# Minibinder design against a DUF4287 domain-containing protein

The target is a DUF4287 domain-containing protein from Rhodospirillales, and the sequence used here may be a single domain of it. The binding site is mostly helical and mixes charged side chains with a small, less polar patch.

Target sequence: MAAKSRSEIIADIEAHVAKNGGDFAAWFTSVTANPKKALFQDHRLKTEGDAWICRRAMASDQASEVAEYFATVRGTKGGNRASGMDEEYVYAYKMKSHTRP

The starting design is an 87-residue minibinder: SLGPLPLAEAKRIVRQLLAEKRKVFDQFVPIFRTIKAMIESGDSPLSKEQLEQIKERVAPELLAKLDVFDKIIEEVEEAGRRGDALQ

Predicted starting complex, target first:
């Protein structure tokens, strides 16, 4: 997955949320080094049927900035954790009864 | 462009710029938290629609300030690469 700029990632996530109900408060945003583990193991998303999006930032601090932007400015859950050096992915998913934030 | 810098100096400057960028983000956080609390409580002379409009005016200012830091950081990083290539 090629890295994207902050503005591209924000636009992509905003468009995806809009397509899936448009309610940022129903979404969880965070960062990870391993998107498959985070989404499908830790957060319990289904491989089919759940709404989610993941993007690679150019650096881990930029991934953290995007996640914190969504939590602070748009009102998603999660968001503003200090990232590790290798957590270059930012992701968002729509929370459901079966998911674990 | 900045021309070449010693690599160690460029890295030090980038760390300082990242710290200042973090402070700018943190200065905006209370603004958004206050607006969120007003929306959720309904205890405000402004409507929800007016409060959302304020958020939409403030958010681009935050992003523009972060973009300025990112542009300068990229220029310093390039100057460090140029200085390193001269060694």
């Amino acid at each position: 997955m090629a890295a994207k700029s902050r503005s591209e990632i924000i636009a992509d996530i905003e468009a995806h949320v809009a397509k899936n109900g448009g309610d940022f408060a129903a979404w969880f945003t965070s960062v990870t080094a391993n998107p498959k583990k985070a989404l499908f193991q830790d957060h319990r998303l289904k491989t089919e049927g759940d709404a989610w999006i993941c993007r690679r930032a150019m650096a881990s601090d930029q991934a953290s900035e995007v996640a914190e932007y969504f939590a602070t400015v748009r009102g998603t859950k999660g968001g503003n954790r200090a990232s590790g050096m290798d957590e270059e992915y930012v992701y968002a998913y729509k929370m459901k009864s079966h998911t674990r934030p | 462009s900045l021309g070449p810098l010693p690599l160690a100096e460029a890295k030090r400057i980038v760390r300082q710029l990242l710290a200042e960028k973090r402070k700018v983000f943190d200065q905006f956080v209370p603004i958004f938290r206050t607006i969120k609390a007003m929306i959720e409580s309904g205890d405000s002379p402004l409507s929800k629609e007016q409060l959302e409009q304020i958020k939409e005016r403030v958010a681009p200012e935050l992003l523009a300030k972060l973009d300025v830091f990112d542009k300068i950081i990229e220029e310093v990083e390039e100057a460090g690469r140029r200085g390193d290539a001269l060694q």

Every structure and outcome below is computed, so any shift in binding is a prediction and has not been measured.

The binder meets the target with two helices. On helix 1, Lys21 forms a salt bridge with target Glu65, Phe25 rests against target Glu68 and Tyr69, and Val29 and Phe32 cover target Thr72, with Phe32 also reaching target Val73. On helix 2, Glu56 pairs with target Arg74, Leu63 lies against target Tyr69, and Leu66, Asp67 and Asp70 gather around target Arg6. Each round alters the running best, initially the starting design, and is compared with it.

Round 1. Methionine in place of Ala59 and tyrosine in place of Leu63, both on binder helix 2, give a design that ranks far worse. Ala59 only grazes target Tyr69 and Val73, while Leu63 sits against Tyr69. The variant cannot be placed reliably on the target, so its contacts are unknown. Two larger side chains may crowd this patch, but their effects cannot be separated.

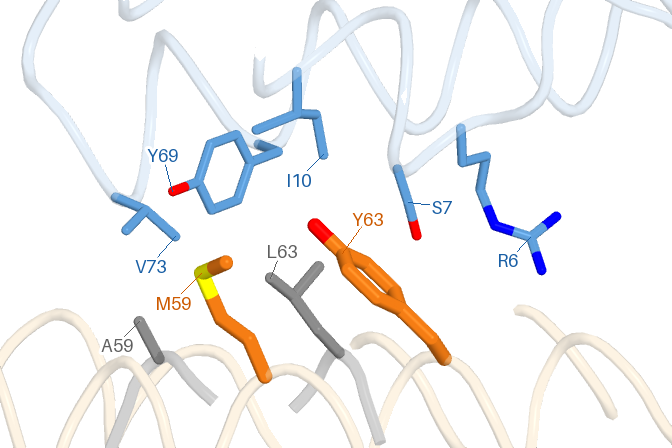
Tyrosine in place of Leu63 and methionine in place of Ala59, with old side chains gray, new ones orange, and target Arg6, Ser7, Ile10, Tyr69 and Val73 blue. Each close-up shows one of several predicted models, with close polar atoms joined by dashes; the text follows the consensus of the predictions, so the two can differ.

Round 2. With valine in place of Ala59 and glutamate in place of Leu62, the design is expected to be a much weaker binder. Both original helix 2 residues lie at the fringe of target Val73, and the variant has no dependable binding arrangement. A branched side chain may not fit at position 59, or a charge may be costly beside the target's nonpolar valine.

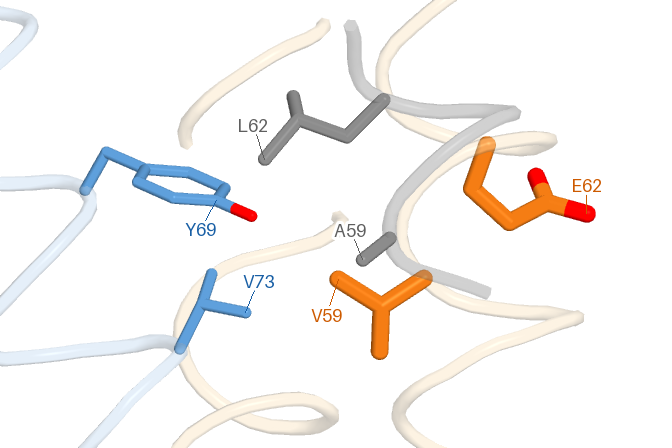
Valine in place of Ala59 and glutamate in place of Leu62, overlaid on the earlier pose beside target Tyr69 and Val73.

Round 3. The binder takes asparagine in place of Val29 and valine in place of Leu63, and the modelled interface deteriorates sharply. Asn29 keeps the contact with target Thr72 and adds a hydrogen bond to target Glu68, while Val63 still meets target Tyr69. Binder Lys21 and Phe25 even gain contacts, with target Glu61's neighbourhood of acidic residues. These contacts do not explain the loss, although both changes remove nonpolar surface.

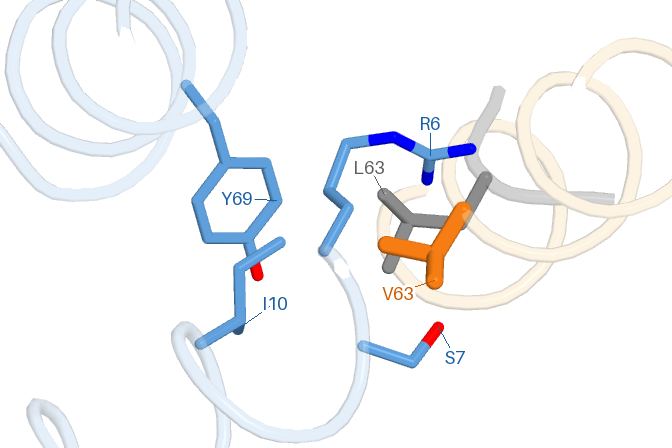
Valine in place of Leu63, with target Arg6, Ser7, Ile10 and Tyr69.

Round 4. Valine in place of Pro30, on helix 1, ranks better and is carried forward. Neither residue holds a contact with the target, but the surrounding interface shifts. Binder Lys21 gains a salt bridge to target Asp61, Phe25 moves from target Tyr69 to Glu65, and Leu66 gains a backbone hydrogen bond to target Arg6, while Val29 leaves target Thr72. Proline lacks the backbone hydrogen that a regular helix uses, so replacing it may change how helix 1 presents its side chains.

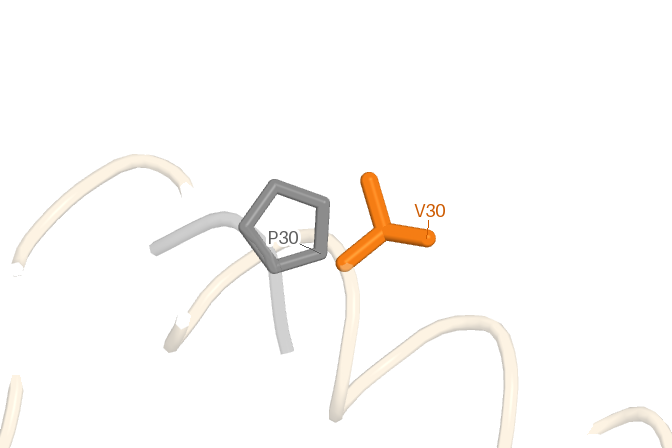
Valine in place of Pro30, with no target residue near enough to be drawn.

Round 5. Aspartate in place of Phe25, together with valine in place of Ala59, ranks far below the running best. Phe25 lies across target Glu65 and Glu68, whereas Ala59 only skims the target. No trustworthy complex emerges for the variant. Aspartate would remove the ring and set a negative charge beside two glutamates, a plausible penalty, though Val59 may contribute too.

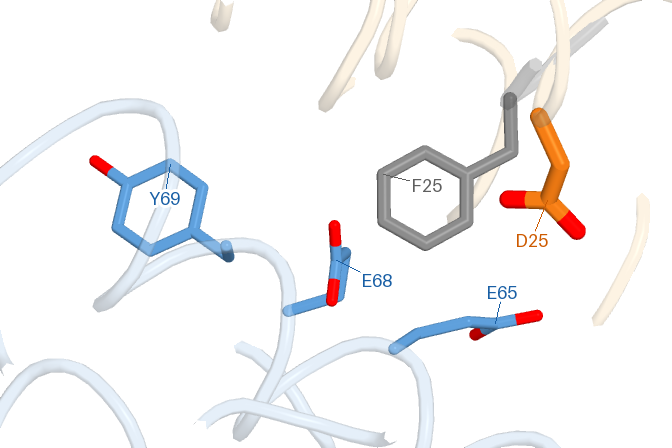
Aspartate in place of Phe25, overlaid on the earlier pose with target Glu65, Glu68 and Tyr69.

Round 6. Glutamine in place of both Lys21 and Leu63 is expected to make a far weaker binder. In the running best, Lys21 bridges target Asp61 and Glu65, and Leu63 nestles against target Ile10 and Tyr69. The variant's position on the target is uncertain. Neutral, polar glutamine can supply neither the lysine's charge nor the leucine's hydrophobic surface, so either change could be responsible.

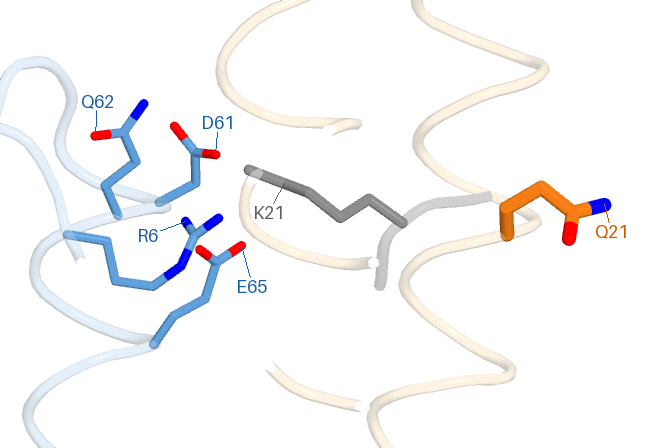
Glutamine in place of Lys21, overlaid on the earlier pose with target Arg6, Asp61, Gln62 and Glu65.

Round 7. With asparagine in place of Phe25 and serine in place of Leu63, the modelled interface deteriorates greatly. Asn25 offers a hydrogen bond to target Glu68 where the ring covered both Glu65 and Glu68. Ser63 gives up target Ile10 and Tyr69 and merely brushes Arg6, and binder Leu66 loses its backbone hydrogen bond. The new polar contact probably cannot repay the packing lost on both helices.

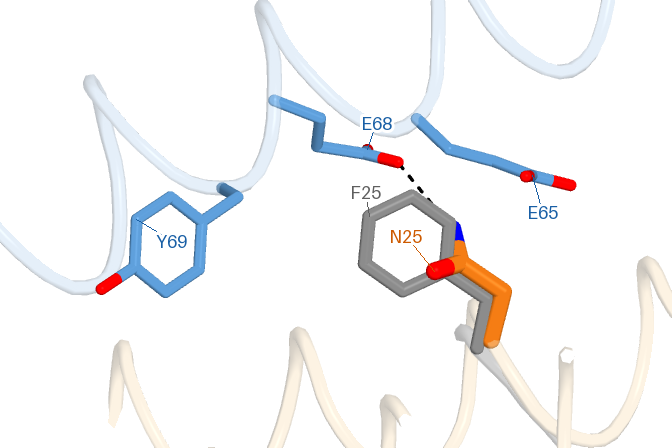
Asparagine in place of Phe25, with target Glu65, Glu68 and Tyr69.

Round 8. Helix 2 receives tryptophan in place of Glu56 and histidine in place of Leu66, and the design ranks much worse. Glu56 normally pairs with target Arg74, and Leu66 leans on target Arg6. With no reliable model of the new complex, the cause could be the lost charge, the tryptophan's bulk, or a polar ring fitting poorly against the arginine.

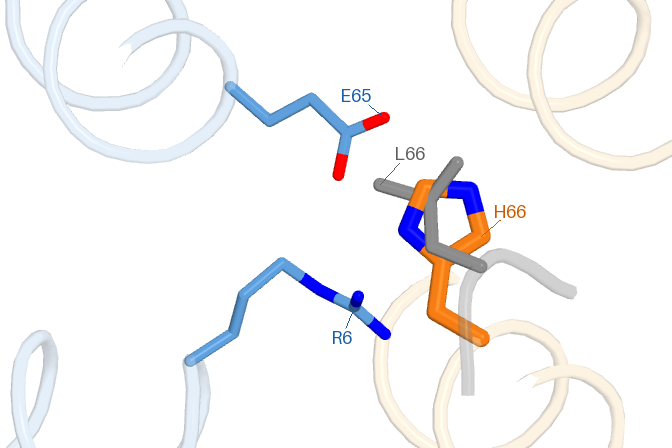
Histidine in place of Leu66, with target Arg6 and Glu65.

Round 9. Histidine goes in place of Arg33 on helix 1 and proline in place of Ile72 on helix 2, and the modelled interface improves. Both changes join the running best. Arg33 grazes target Glu68 and Thr72, His33 grazes only Thr72, and binder position 72 has no lasting target contact before or after. Binder Val29 returns to target Thr72, while Leu66 loses its backbone hydrogen bond to target Arg6. The gain may come from an indirect adjustment of the helices and cannot be assigned to either change.

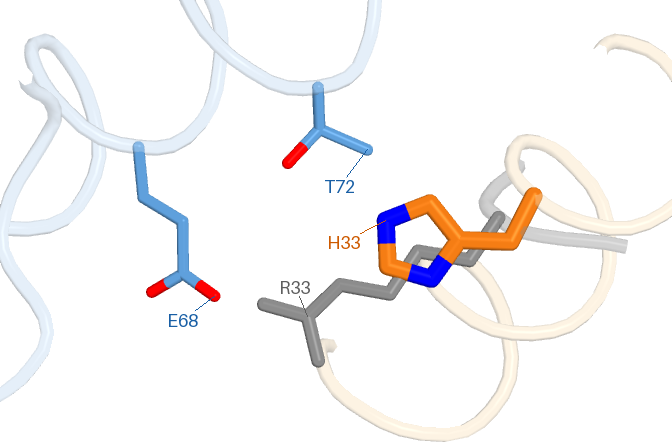
Histidine in place of Arg33, with target Glu68 and Thr72.

Round 10. Asparagine in place of Phe25, now with tryptophan in place of Leu66, ranks far worse. The changes remove the ring lying on target Glu65 and Glu68 and enlarge the residue beside target Arg6. The variant finds no convincing placement. Asn25 has now appeared in two poorly ranked pairs, which casts suspicion on it without isolating it.

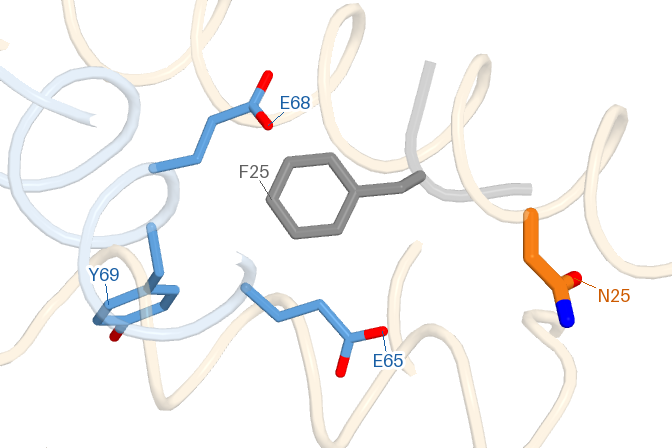
Asparagine in place of Phe25, overlaid on the earlier pose with target Glu65, Glu68 and Tyr69.

Round 11. With tyrosine in place of Phe25 as its only change, the design is expected to be a much weaker binder. Phenylalanine fits against target Glu65 and Glu68, but adding a hydroxyl leaves the complex without a dependable geometry. An aromatic ring is evidently not sufficient. The hydroxyl may lack room or a hydrogen-bond partner.

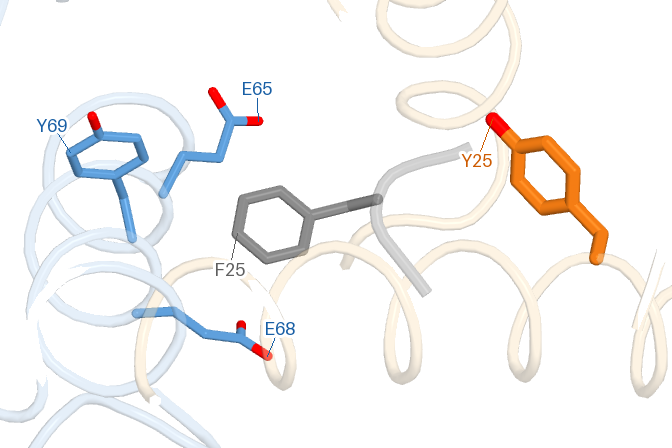
Tyrosine in place of Phe25, overlaid on the earlier pose with target Glu65, Glu68 and Tyr69.

Round 12. Arginine in place of Phe25 makes the modelled interface deteriorate severely. Arg25 still lies against target Glu65 and forms salt bridges with both Glu65 and Glu68. Binder Lys55 also settles against target Val73, and binder Asp26 no longer sits near the like charge of target Glu68. These contacts look favorable and do not account for the result. Together with round 11, it suggests that this position needs a nonpolar ring over the carbon portions of the glutamates more than an opposite charge.

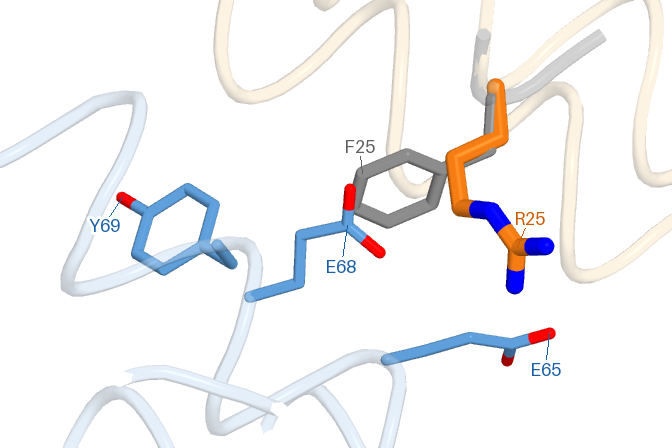
Arginine in place of Phe25, with target Glu65, Glu68 and Tyr69.

Round 13. Valine in place of Phe32, further along helix 1, ranks far worse. Val32 touches the same target residues, Thr72 and Val73, and the variant adds hydrogen bonds from binder Lys36 to the backbone of target Thr72 and from the binder's Leu66 backbone to target Arg6. The likely cost is size, since valine can reach the same neighbors while burying much less surface than a phenyl ring.

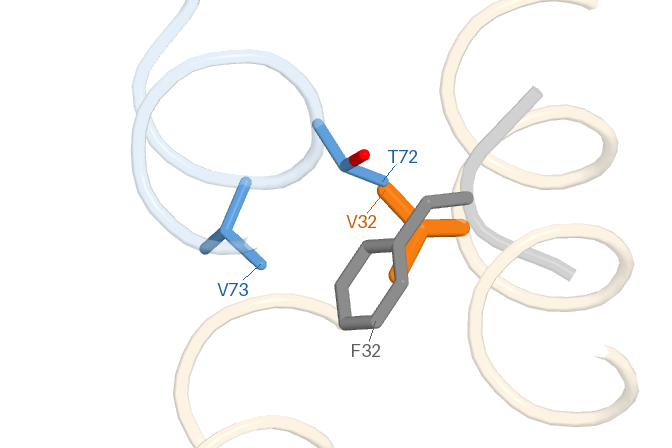
Valine in place of Phe32, with target Thr72 and Val73.

Round 14. Tyrosine in place of Leu18 and glutamine in place of Asp67 yield what is expected to be a far weaker binder. Leu18, on helix 1, rests on target Asp61, and Asp67, on helix 2, forms a salt bridge with target Arg6. The variant's contacts cannot be read with confidence. Losing a charged partner of Arg6 could explain the drop, as could extra bulk beside Asp61.

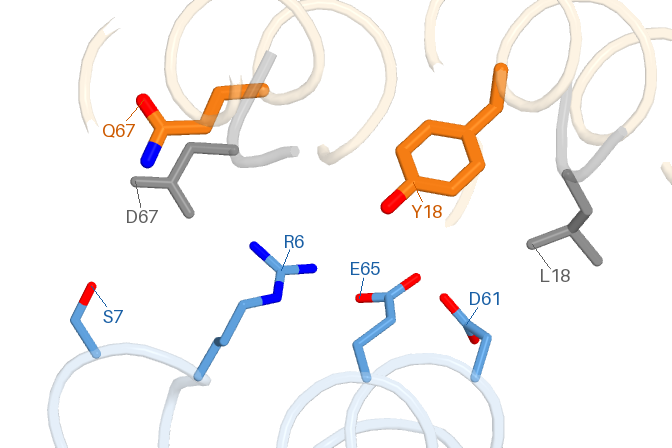
Tyrosine in place of Leu18 and glutamine in place of Asp67, overlaid on the earlier pose with target Arg6, Ser7, Asp61 and Glu65.

Round 15. Tryptophan in place of Leu66, this time alone, ranks much worse. Leucine sits against target Arg6, whereas the tryptophan variant has no well-defined place on the target. The large indole probably does not fit between the two proteins. This change is damaging enough by itself that round 10 says little about Asn25.

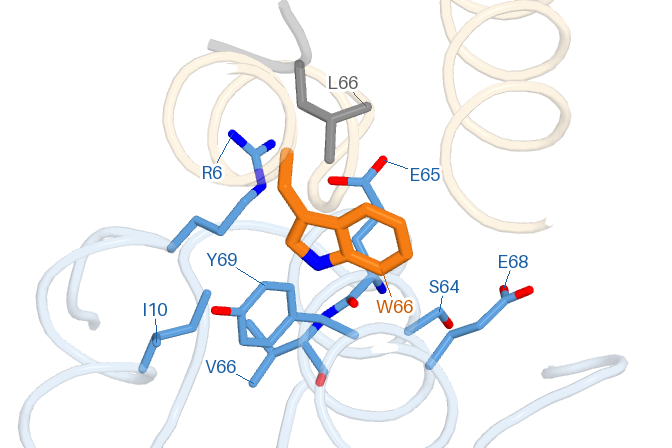
Tryptophan in place of Leu66, overlaid on the earlier pose among target residues including Arg6, Ile10, Glu65 and Tyr69.

Round 16. With alanine in place of Pro60 and arginine in place of Glu77, both on helix 2, the design is expected to be a stronger binder and becomes the running best. Glu77 has no stable target contact, but Arg77 forms a salt bridge with target Asp61. Position 60 stays out of contact. Binder Arg22 now lies against target Arg81 despite their like charges, and binder Lys55 approaches target Arg74. Reversing a charge near an acidic residue is an attractive explanation, but removing a helical proline may also help, and neither change is tested alone.

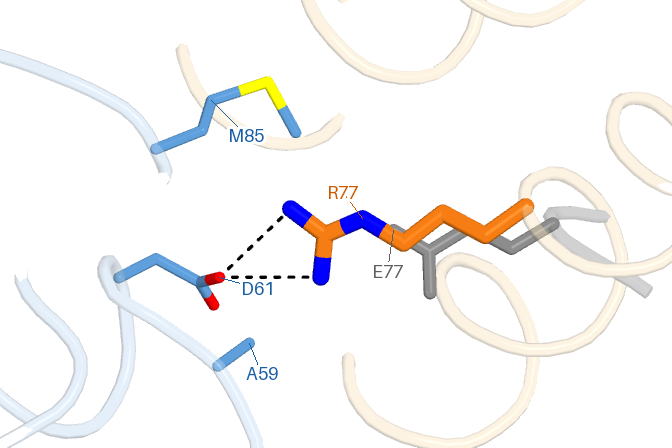
Arginine in place of Glu77, with the target's Ala59, Asp61 and Met85.

Round 17. Tyrosine in place of Glu56 ranks about the same and is not kept. The salt bridge to target Arg74 gives way to a hydrogen bond with that residue and packing against both it and Val73. Binder Ala59 also closes onto target Val73, while binder Arg22 leaves target Arg81. The added packing seems to offset the lost charge pair.

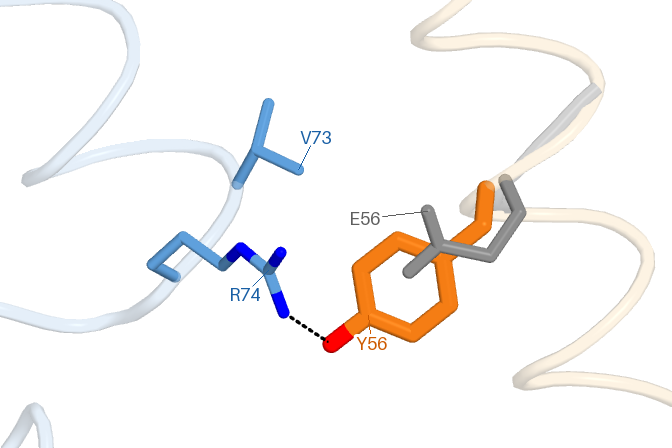
Tyrosine in place of Glu56, with target Val73 and Arg74.

Round 18. Isoleucine in place of Leu63 leaves the ranking essentially level, and the running best retains leucine. Ile63 preserves the contacts with target Ile10 and Tyr69 and also reaches target Arg6. A hydrophobic side chain of equal size appears to serve about as well despite its different branching.

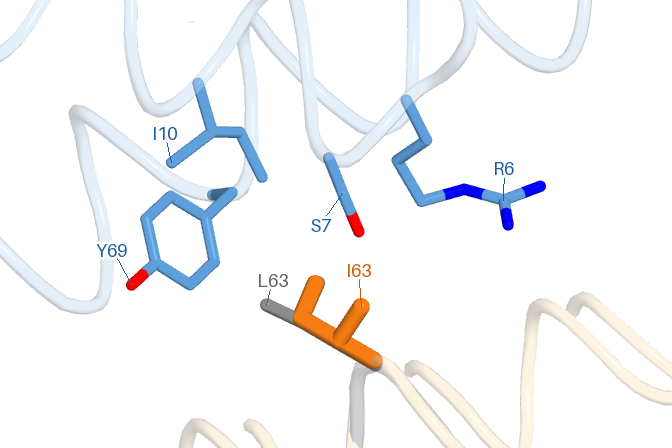
Isoleucine in place of Leu63, with target Arg6, Ser7, Ile10 and Tyr69.

The best design overall comes from round 16 and carries Val30, His33, Ala60, Pro72 and Arg77. It ranks far better than the starting design, and its interface is predicted with confidence.

Final sequence: SLGPLPLAEAKRIVRQLLAEKRKVFDQFVVIFHTIKAMIESGDSPLSKEQLEQIKERVAAELLAKLDVFDKPIEEVREAGRRGDALQ

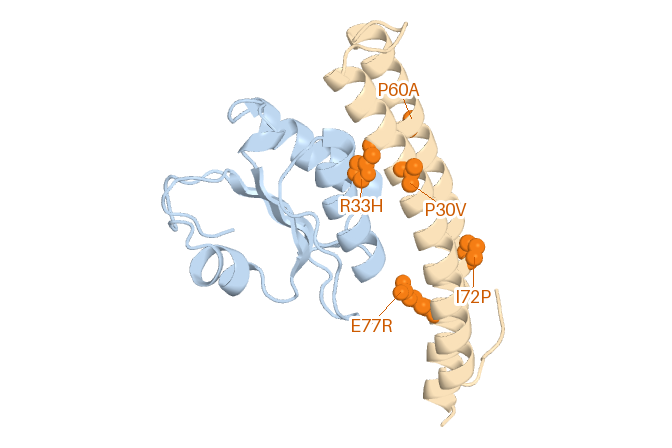
The whole final complex, with the target pale blue, the binder pale orange, and side chains that differ from the start as orange spheres.

## What this target wants from a binder

The predictions favor a closely fitted nonpolar center made of binder positions 25, 32, 63 and 66. Phenylalanine is preferred at 25, over target Glu65 and Glu68, and at 32, over target Thr72 and Val73. Leucine or isoleucine suits 63, against target Ile10 and Tyr69, and leucine suits 66, beside target Arg6. The evidence is most direct at 25, 32 and 66, where single changes rank far worse.

Around that center, the favored design matches the target's charges. Binder Lys21 faces target Asp61 and Glu65, binder Arg77 also meets Asp61, and binder Asp67 and Asp70 hold target Arg6, although none of these pairings is tested in isolation. Position 56 accepts either glutamate or tyrosine beside target Arg74. Residues outside the contact surface matter too, as valine in place of Pro30 shows, but the retained Pro72 rules out a blanket ban on proline.

The predictions argue against tyrosine or arginine at binder position 25, shrinking 32 to valine, and enlarging 66 to tryptophan. Less directly, they also discourage small polar residues at 25, polar residues at 63 and larger residues at 59, all tried only in pairs. In these models, extra hydrogen bonds or salt bridges do not make up for disturbing the nonpolar center.